Side-chain changes in a minibinder against the ferric uptake regulation protein

The target was the ferric uptake regulation protein from Pseudomonadota.

Target sequence: MARQRSDHAFAPHDHRRCITAALLEAQRICRQNKGRLTQQRQRVLELIWRSHKPVGAYAILEQLRSEGFNGAPPTVYRALEFLLKQGLIHRLESLNAYTGCAHPGAQHTGQFLICSGCQKIAELDDPKVNHAISSSAARHGFEAAYQVIEIRGLCPRCQEHHHAG

Starting binder sequence: SLTASEALDEIMYDMIRNDTGGGMTFQEMLKFAADYLLAQGYSRQEAANALREFHAKNDSGDEDEKEAFEAVIAELEN

A model of the two together, with the target as the first chain:
Amino acid sequence: MARQRSDHAFAPHDHRRCITAALLEAQRICRQNKGRLTQQRQRVLELIWRSHKPVGAYAILEQLRSEGFNGAPPTVYRALEFLLKQGLIHRLESLNAYTGCAHPGAQHTGQFLICSGCQKIAELDDPKVNHAISSSAARHGFEAAYQVIEIRGLCPRCQEHHHAG
Amino acid sequence: SLTASEALDEIMYDMIRNDTGGGMTFQEMLKFAADYLLAQGYSRQEAANALREFHAKNDSGDEDEKEAFEAVIAELEN
Repeated sequence: MARQRSDHAFAPHDHRRCITAALLEAQRICRQNKGRLTQQRQRVLELIWRSHKPVGAYAILEQLRSEGFNGAPPTVYRALEFLLKQGLIHRLESLNAYTGCAHPGAQHTGQFLICSGCQKIAELDDPKVNHAISSSAARHGFEAAYQVIEIRGLCPRCQEHHHAG
Repeated sequence: SLTASEALDEIMYDMIRNDTGGGMTFQEMLKFAADYLLAQGYSRQEAANALREFHAKNDSGDEDEKEAFEAVIAELEN
């Protein structure tokens, strides 16, 4: 039986299966945390995962309204707040947009690679980076409680298009 | 010549369009919107009534949501 070889952060994969897996995992996590994954909250999560790019709150609002959901801004922000609290999505500060969490339930440091060419997102969880930041903060007597690291660049596929020789 | 409710709707859409609410709690967003209504010249009671109408129109049944509305409305009316 062939095993999955290696998944580069930007390797192609079946997007529908990712959405299905994300929704099933969300149901499991919310049940464990006693959070209510309402139909609307589930739909917001699905909309975020259906995009190959980070999606903004306004785009979510418009899509929900087109589908007959109550699409008022507070409702969208409440759903996003819930999903963030459950660890099911991440907010990308530099883009004012949201992306699905590939490893919900894990401890995250908020480190992301953002392709400038296609805007695909890869989560980066590198202990060396984590240690360097915490050590530097401690050297300055700073107690770090929260961090966001967003790195812009080109994924392997977009490097091929950008390559001039 | 917007009613307080129409102005509140406009404020909330502006917030989401510009993602100015993404770093706030829900209660902080409601407080921000209420303060903006007061700055626009609406009375405290008009702002409170606008929040009540907005909540009724968008009620999800969430207790934390209800508490947030109630807290901001109480502040406006006291």

Nothing here was measured in an experiment; the structures and binding effects are all computational predictions.

(1) Changing the binder's Arg17 to Met and Gly22 to Gln was computed to be unfavorable. In the starting design, Arg17 on helix 1 lay against the target's Tyr58, while Gly22, in the following loop, only grazed the target's Tyr77, Arg91 and Tyr98. The mutations removed a charge and replaced a flexible glycine, but the variant could not be placed reliably on the target, and neither could be blamed alone. The starting design remained the current lead.

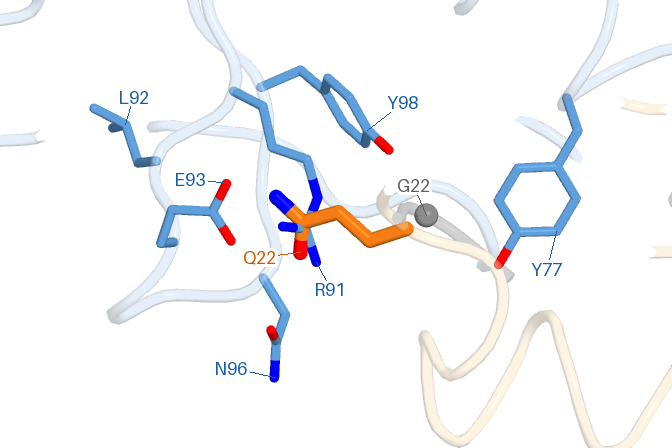
Gly22 to Gln, with the variant laid onto the earlier design's pose: the old side chain is gray, the new one orange, and target residues including Tyr77, Arg91 and Tyr98 blue. Here and below, any dashes link polar atoms that lie close in one sampled model; a bond that most other predictions lack is treated as absent in the text.

(2) With Arg17 to Lys and Gly21 to Asp, computed binding went down. The binder's Gly21 had sat in the loop at the edge of the target's Tyr77. Aspartate brings a negative charge and allows fewer backbone shapes than glycine, either of which might have disturbed the loop. No dependable model of the complex emerged to check this, and the pair was dropped.

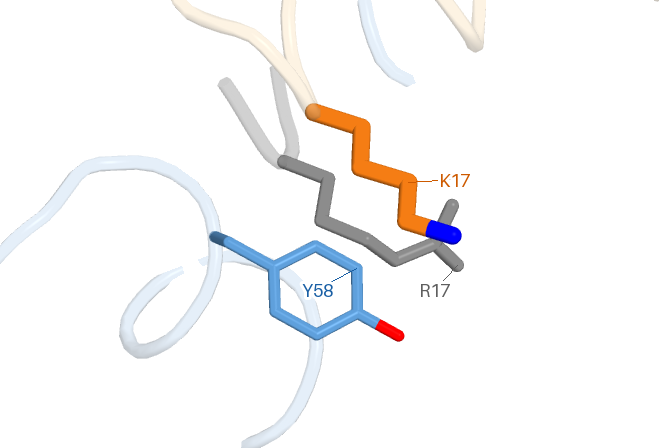
Arg17 to Lys on the binder, beside the target's Tyr58.

(3) The predicted effect of Tyr13 to Ala together with Asp62 to Asn was negative. Tyr13, on the binder's first helix, had rested on the target's Leu61 and Pro73, and the loop residue Asp62 had formed salt bridges with the target's Arg41 and Arg78. Alanine lacks the ring, and asparagine keeps roughly the shape of aspartate without its charge. Either loss could have mattered, though the variant's position on the target was uncertain.

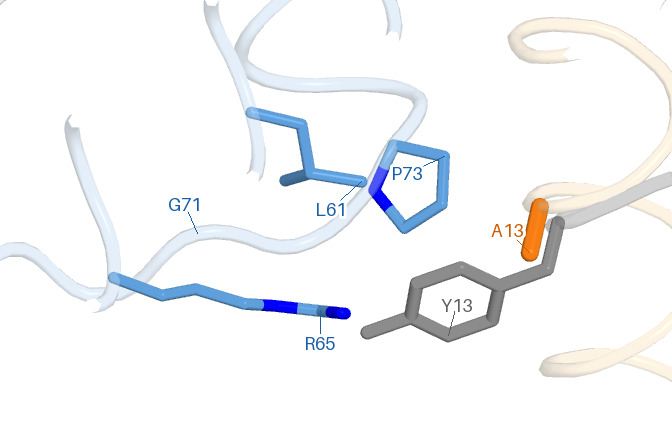
Tyr13 to Ala, with the target's Leu61, Arg65, Gly71 and Pro73.

(4) Arg17 to Lys on its own left computed binding about the same. Lysine lay against the target's Tyr58 as arginine had, plausibly because both offer a long, flexible chain with a positive tip. This pointed to Gly21 to Asp as the likelier problem in variant 2. The current lead kept its arginine.

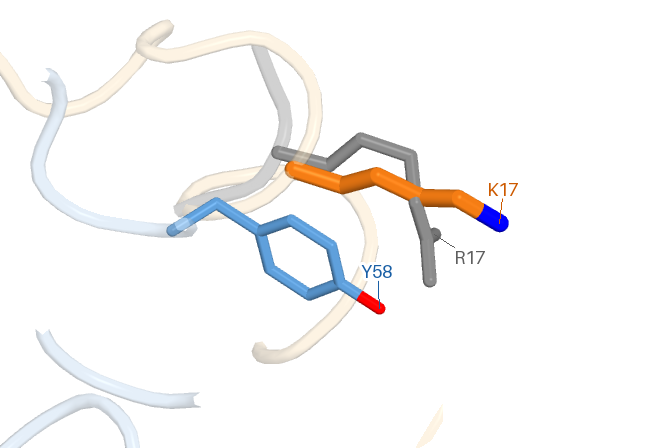
The binder's Arg17 to Lys mutation and the target's Tyr58.

(5) A variant combining Asn58 to Phe with Asp62 to Thr was expected to be a weaker binder. Both positions lie in the loop after the binder's third helix, where Asn58 had touched the target's Ala72. A bulky ring replaced a small polar group, and the charge facing the target's Arg41 and Arg78 was removed again. Without a trustworthy bound structure or separate tests, the two effects could not be untangled.

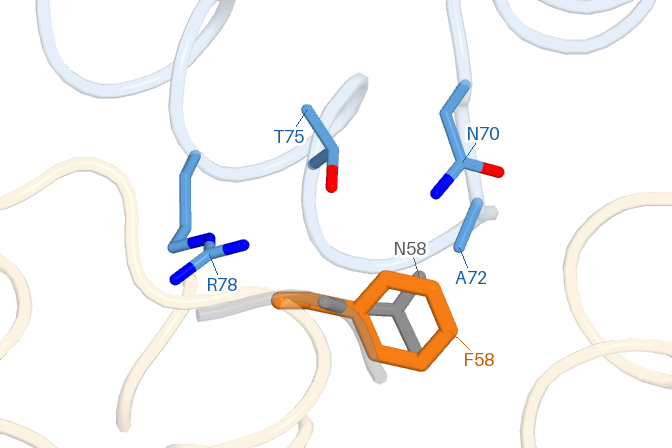
Asn58 to Phe, near the target's Asn70, Ala72, Thr75 and Arg78.

(6) With Met29 to Ile and Asp64 to Glu, computed binding went up. On the binder's helix 2, isoleucine kept methionine's contact with the target's Tyr77. On helix 4, Asp64 had scarcely reached the target's Arg78, whereas glutamate, longer by one carbon, formed salt bridges with both Arg78 and Lys85 of the target. That extra reach was a tempting explanation, but the mutations came together and neither could take sole credit. Both were carried forward in the current lead.

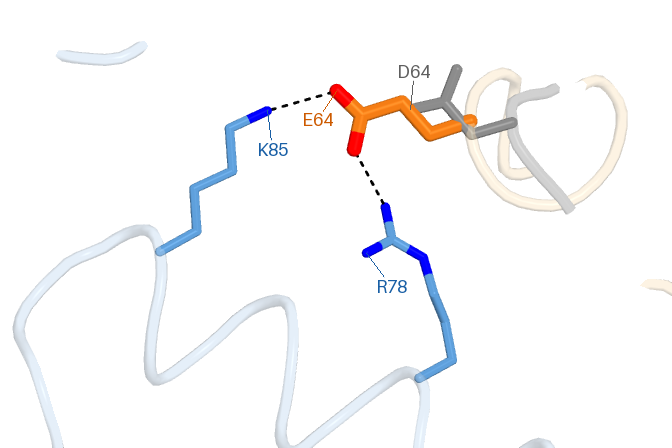
Asp64 to Glu, with the target's Arg78 and Lys85.

(7) Ile16 to Phe plus Gly22 to Arg was computed to be unfavorable. The binder's Ile16 sat at the center of the helix 1 interface, among the target's Ala57, Tyr58, Leu61, Pro73, Val76 and Tyr77, and phenylalanine touched the same residues. The new Arg22 formed a salt bridge with the target's Glu93 but also came close to the target's positively charged Arg91. Elsewhere, the binder's Met15 and Phe26 lost backbone hydrogen bonds to the target's Tyr77 and Glu81, respectively, although other contacts appeared. Charge repulsion or a shift to accommodate the ring may have outweighed those gains.

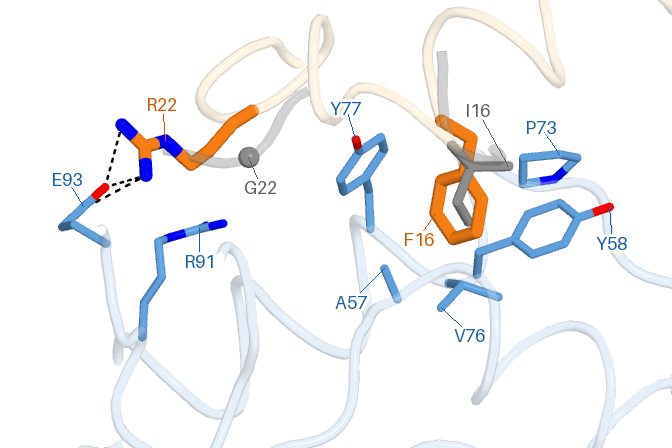
Ile16 to Phe and Gly22 to Arg, among target residues including Tyr58, Pro73, Tyr77, Arg91 and Glu93.

(8) Asp62 to Gln had a strongly negative predicted effect. Aspartate had paired with the target's Arg41 and Arg78, and glutamine can make hydrogen bonds but cannot offset their charge. The variant had no well-defined binding position. Asparagine, threonine and glutamine are all neutral, and all had appeared here in unfavorable variants, which suggested that the negative charge mattered. Of those variants, only this one isolated the position.

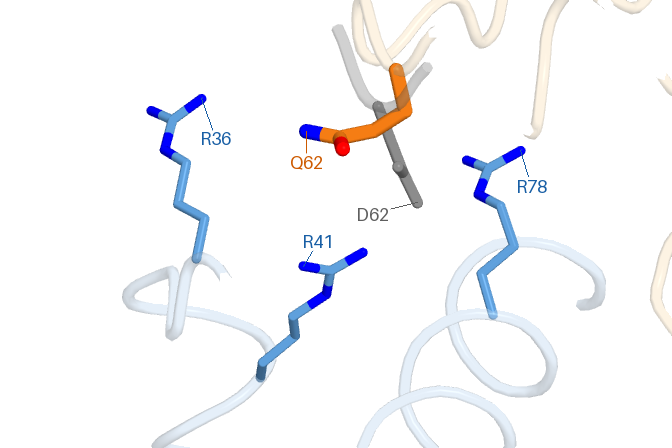
Asp62 to Gln, with the target's Arg36, Arg41 and Arg78.

(9) When Asp19 was changed to Thr, computed binding went down. This binder residue, just past helix 1, had formed a salt bridge with the target's Arg91 and touched the target's Asn96. Threonine hydrogen-bonded to Asn96 through both its side chain and its backbone, and the backbone of the binder's Ile16 gained a hydrogen bond to the target's Tyr77. These apparently did not make up for losing the acidic group, and the current lead kept Asp19.

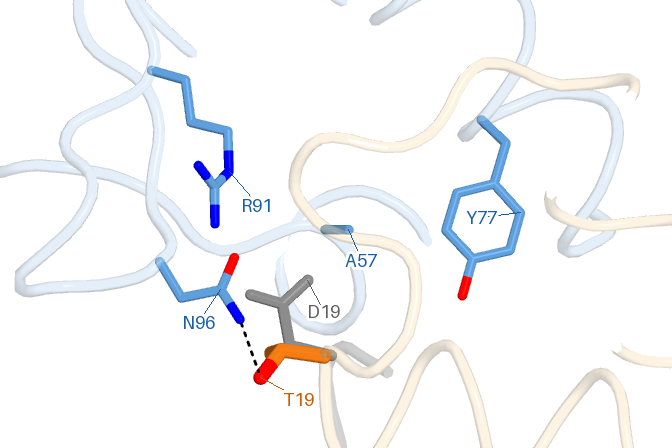
Asp19 to Thr, near the target's Ala57, Tyr77, Arg91 and Asn96.

(10) The Gly21 to Met variant was expected to be a much weaker binder. Glycine had made only glancing contact with the target's Tyr77, so lost contacts hardly explained the size of the drop, and the new complex was too uncertain to interpret. One possibility was that the loop relied on a backbone shape that glycine adopts more easily than other residues.

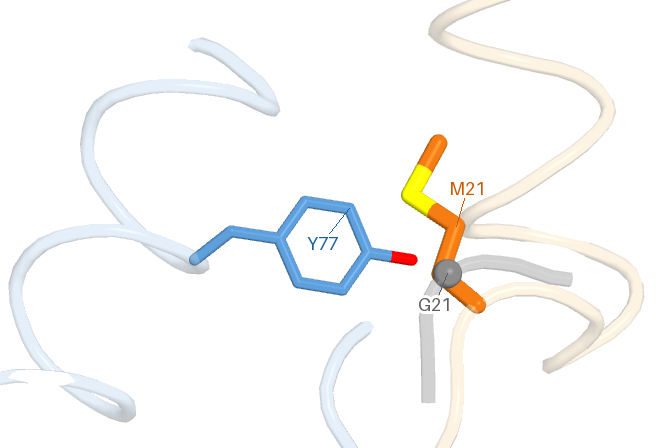
Gly21 to Met, beside the target's Tyr77.

(11) Pairing Tyr13 to Val with Gly21 to Phe was computed to be unfavorable. In the current lead, Tyr13 touched the target's Leu61 and Pro73 and hydrogen-bonded to its Arg65; the smaller valine reached only Pro73. The new Phe21 settled against the target's Pro73 and Tyr77, so a large residue could be modelled there. However, the binder's Ile16 lost its packing against Tyr77, and Met15 lost its backbone hydrogen bond to that residue while Phe21 and Met24 gained theirs. Either the trimmed side chain at 13 or this rearrangement could have been responsible.

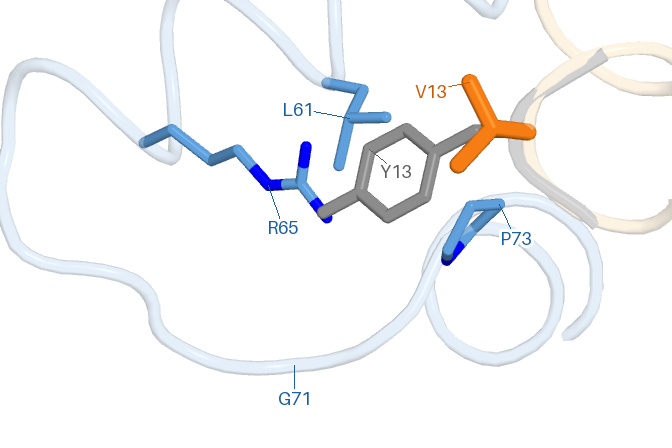
Tyr13 to Val, with the target's Leu61, Arg65, Gly71 and Pro73.

(12) For Asp19 to Glu, the predicted effect was positive. The longer side chain gave up the salt bridge with the target's Arg91, lay against the target's Gly56 and Ala57, and hydrogen-bonded to the target's backbone at Ala57 and Tyr58. Backbone NH groups are good partners for a carboxylate that can reach them. The binder's own backbone also gained hydrogen bonds, from Glu19 to the target's Asn96 and from Ile16 to its Tyr77. Since the threonine variant had gained those too, glutamate's side-chain contacts were the likelier source of the benefit. Glu19 joined the current lead.

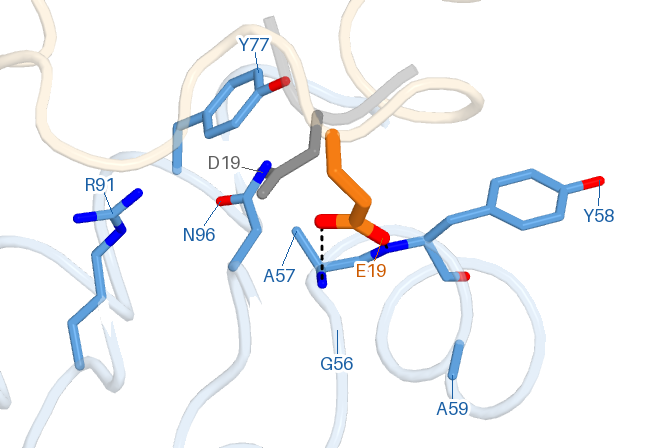
Asp19 to Glu, among target residues including Gly56, Ala57, Tyr58, Arg91 and Asn96.

(13) Arg17 to Lys, now alongside Glu19, was computed to be neutral. Either side chain leaned on the target's Tyr58, so the new hydrogen bonds nearby seemed to create no preference between them. The current lead stayed as it was.

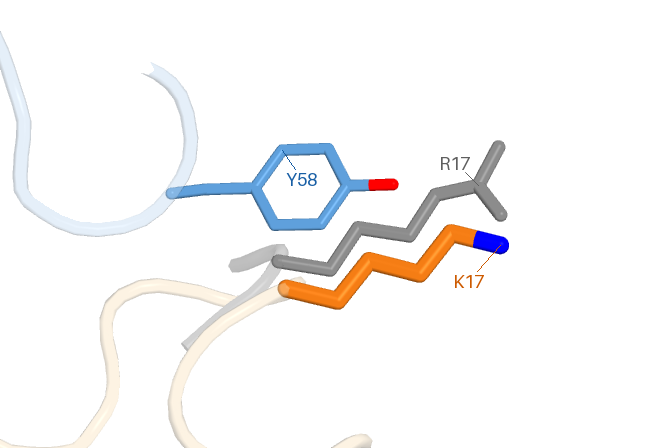
Arg17 to Lys, shown with the target's Tyr58.

(14) With Met12 to Glu, computed binding went down sharply. Met12, on the binder's first helix, had rested against the target's Pro73. A proline ring offers nonpolar surface and no hydrogen-bond donor, so a glutamate there would probably shed water and get little in return. That remained an inference, because the variant could not be positioned with any certainty. Methionine was kept.

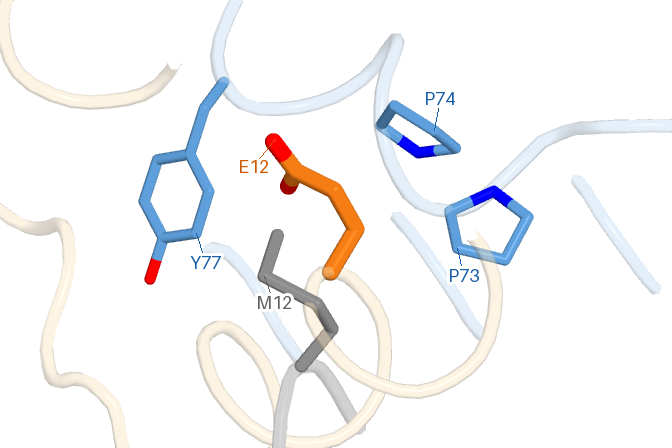
Met12 to Glu, near the target's Pro73, Pro74 and Tyr77.

(15) Phe54 to Met was computed to be strongly favorable. This residue on the binder's third helix touched the target's Pro74 both before and after, and the new contacts appeared elsewhere. The binder's Met12 now reached the target's Tyr77, the backbone of its Thr20 hydrogen-bonded to that same tyrosine, and its Asn58 hydrogen-bonded to the target's Thr75. Methionine is hydrophobic like phenylalanine but slimmer and more flexible, and it may have let the surrounding surfaces settle closer together. This variant became the current lead.

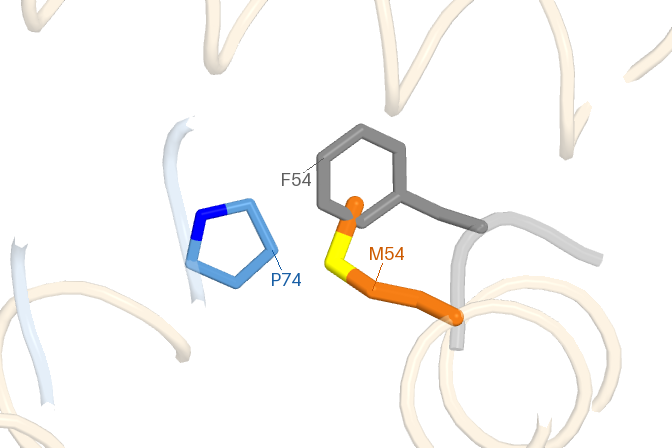
Phe54 to Met, beside the target's Pro74.

(16) Glu64 to Val made little difference to computed binding. Valine still touched the target's Arg78, but the salt bridges to Arg78 and Lys85 were gone, as was the one between the binder's Glu65 and the target's Arg41. The contacts alone would have suggested a loss. Perhaps these ion pairs contributed little, as is common when water competes for the charges, which was a further reason not to credit Glu64 alone for variant 6. Valine was not adopted.

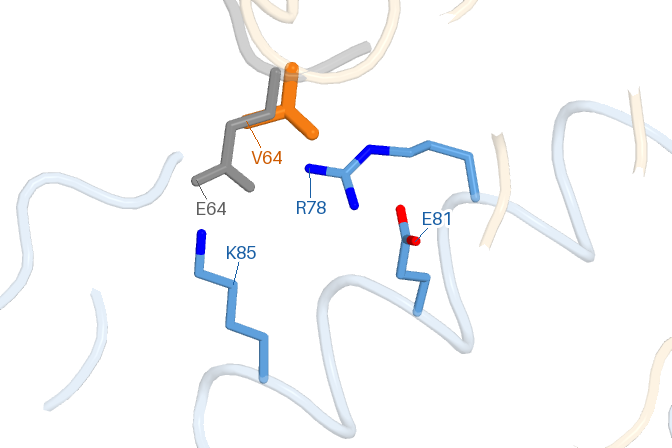
Glu64 to Val, with the target's Arg78, Glu81 and Lys85.

(17) Arg17 to Lys, in the design carrying Met54, had essentially no predicted effect. Contact with the target's Tyr58 persisted. Farther away, the binder's Glu64 stopped packing against the target's Lys85, and its Glu65 again lost the salt bridge to the target's Arg41 without an evident cost. Arginine stayed.

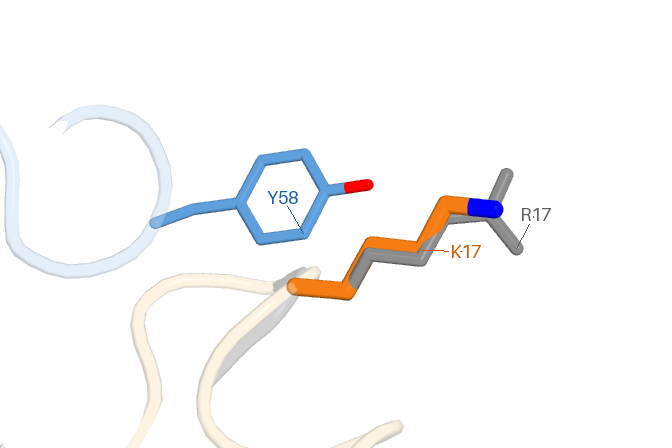
Arg17 to Lys on the binder, next to Tyr58 of the target.

The best design overall was variant 15, which carried Asp19 to Glu, Met29 to Ile, Phe54 to Met and Asp64 to Glu. It was expected to be a much stronger binder than the starting design, and its interface was modelled with confidence.

Final binder sequence: SLTASEALDEIMYDMIRNETGGGMTFQEILKFAADYLLAQGYSRQEAANALREMHAKNDSGDEEEKEAFEAVIAELEN

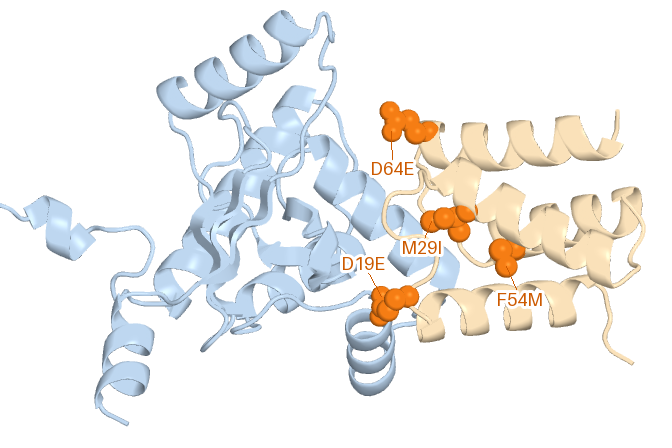
The whole final complex, with the target in pale blue, the binder in pale orange and the side chains that differ from the start as orange spheres.

Against this target, the predictions favored a binder that covered the largely nonpolar surface formed by the target's Tyr58, Leu61, Pro73, Pro74, Val76 and Tyr77. The binder's Met12, Tyr13 and Ile16 did this from helix 1, joined by Phe26, Ile29 and Met54, with flexible methionine much preferred to phenylalanine at 54. They also favored well-placed acids: glutamate at binder position 19, long enough to reach the target's backbone at Ala57 and Tyr58, and aspartate at 62, facing the target's Arg41 and Arg78. Binder position 17 accepted arginine or lysine, and 64 accepted glutamate or valine.

The clearest things to avoid in the binder, by these predictions, were an acid at 12, a neutral residue at 62, threonine at 19 and methionine in place of Gly21. Variants that otherwise replaced Gly21 or Gly22, shrank Tyr13, or put phenylalanine at 16 or 58 were also computed to be unfavorable, though those mutations were only tried in pairs.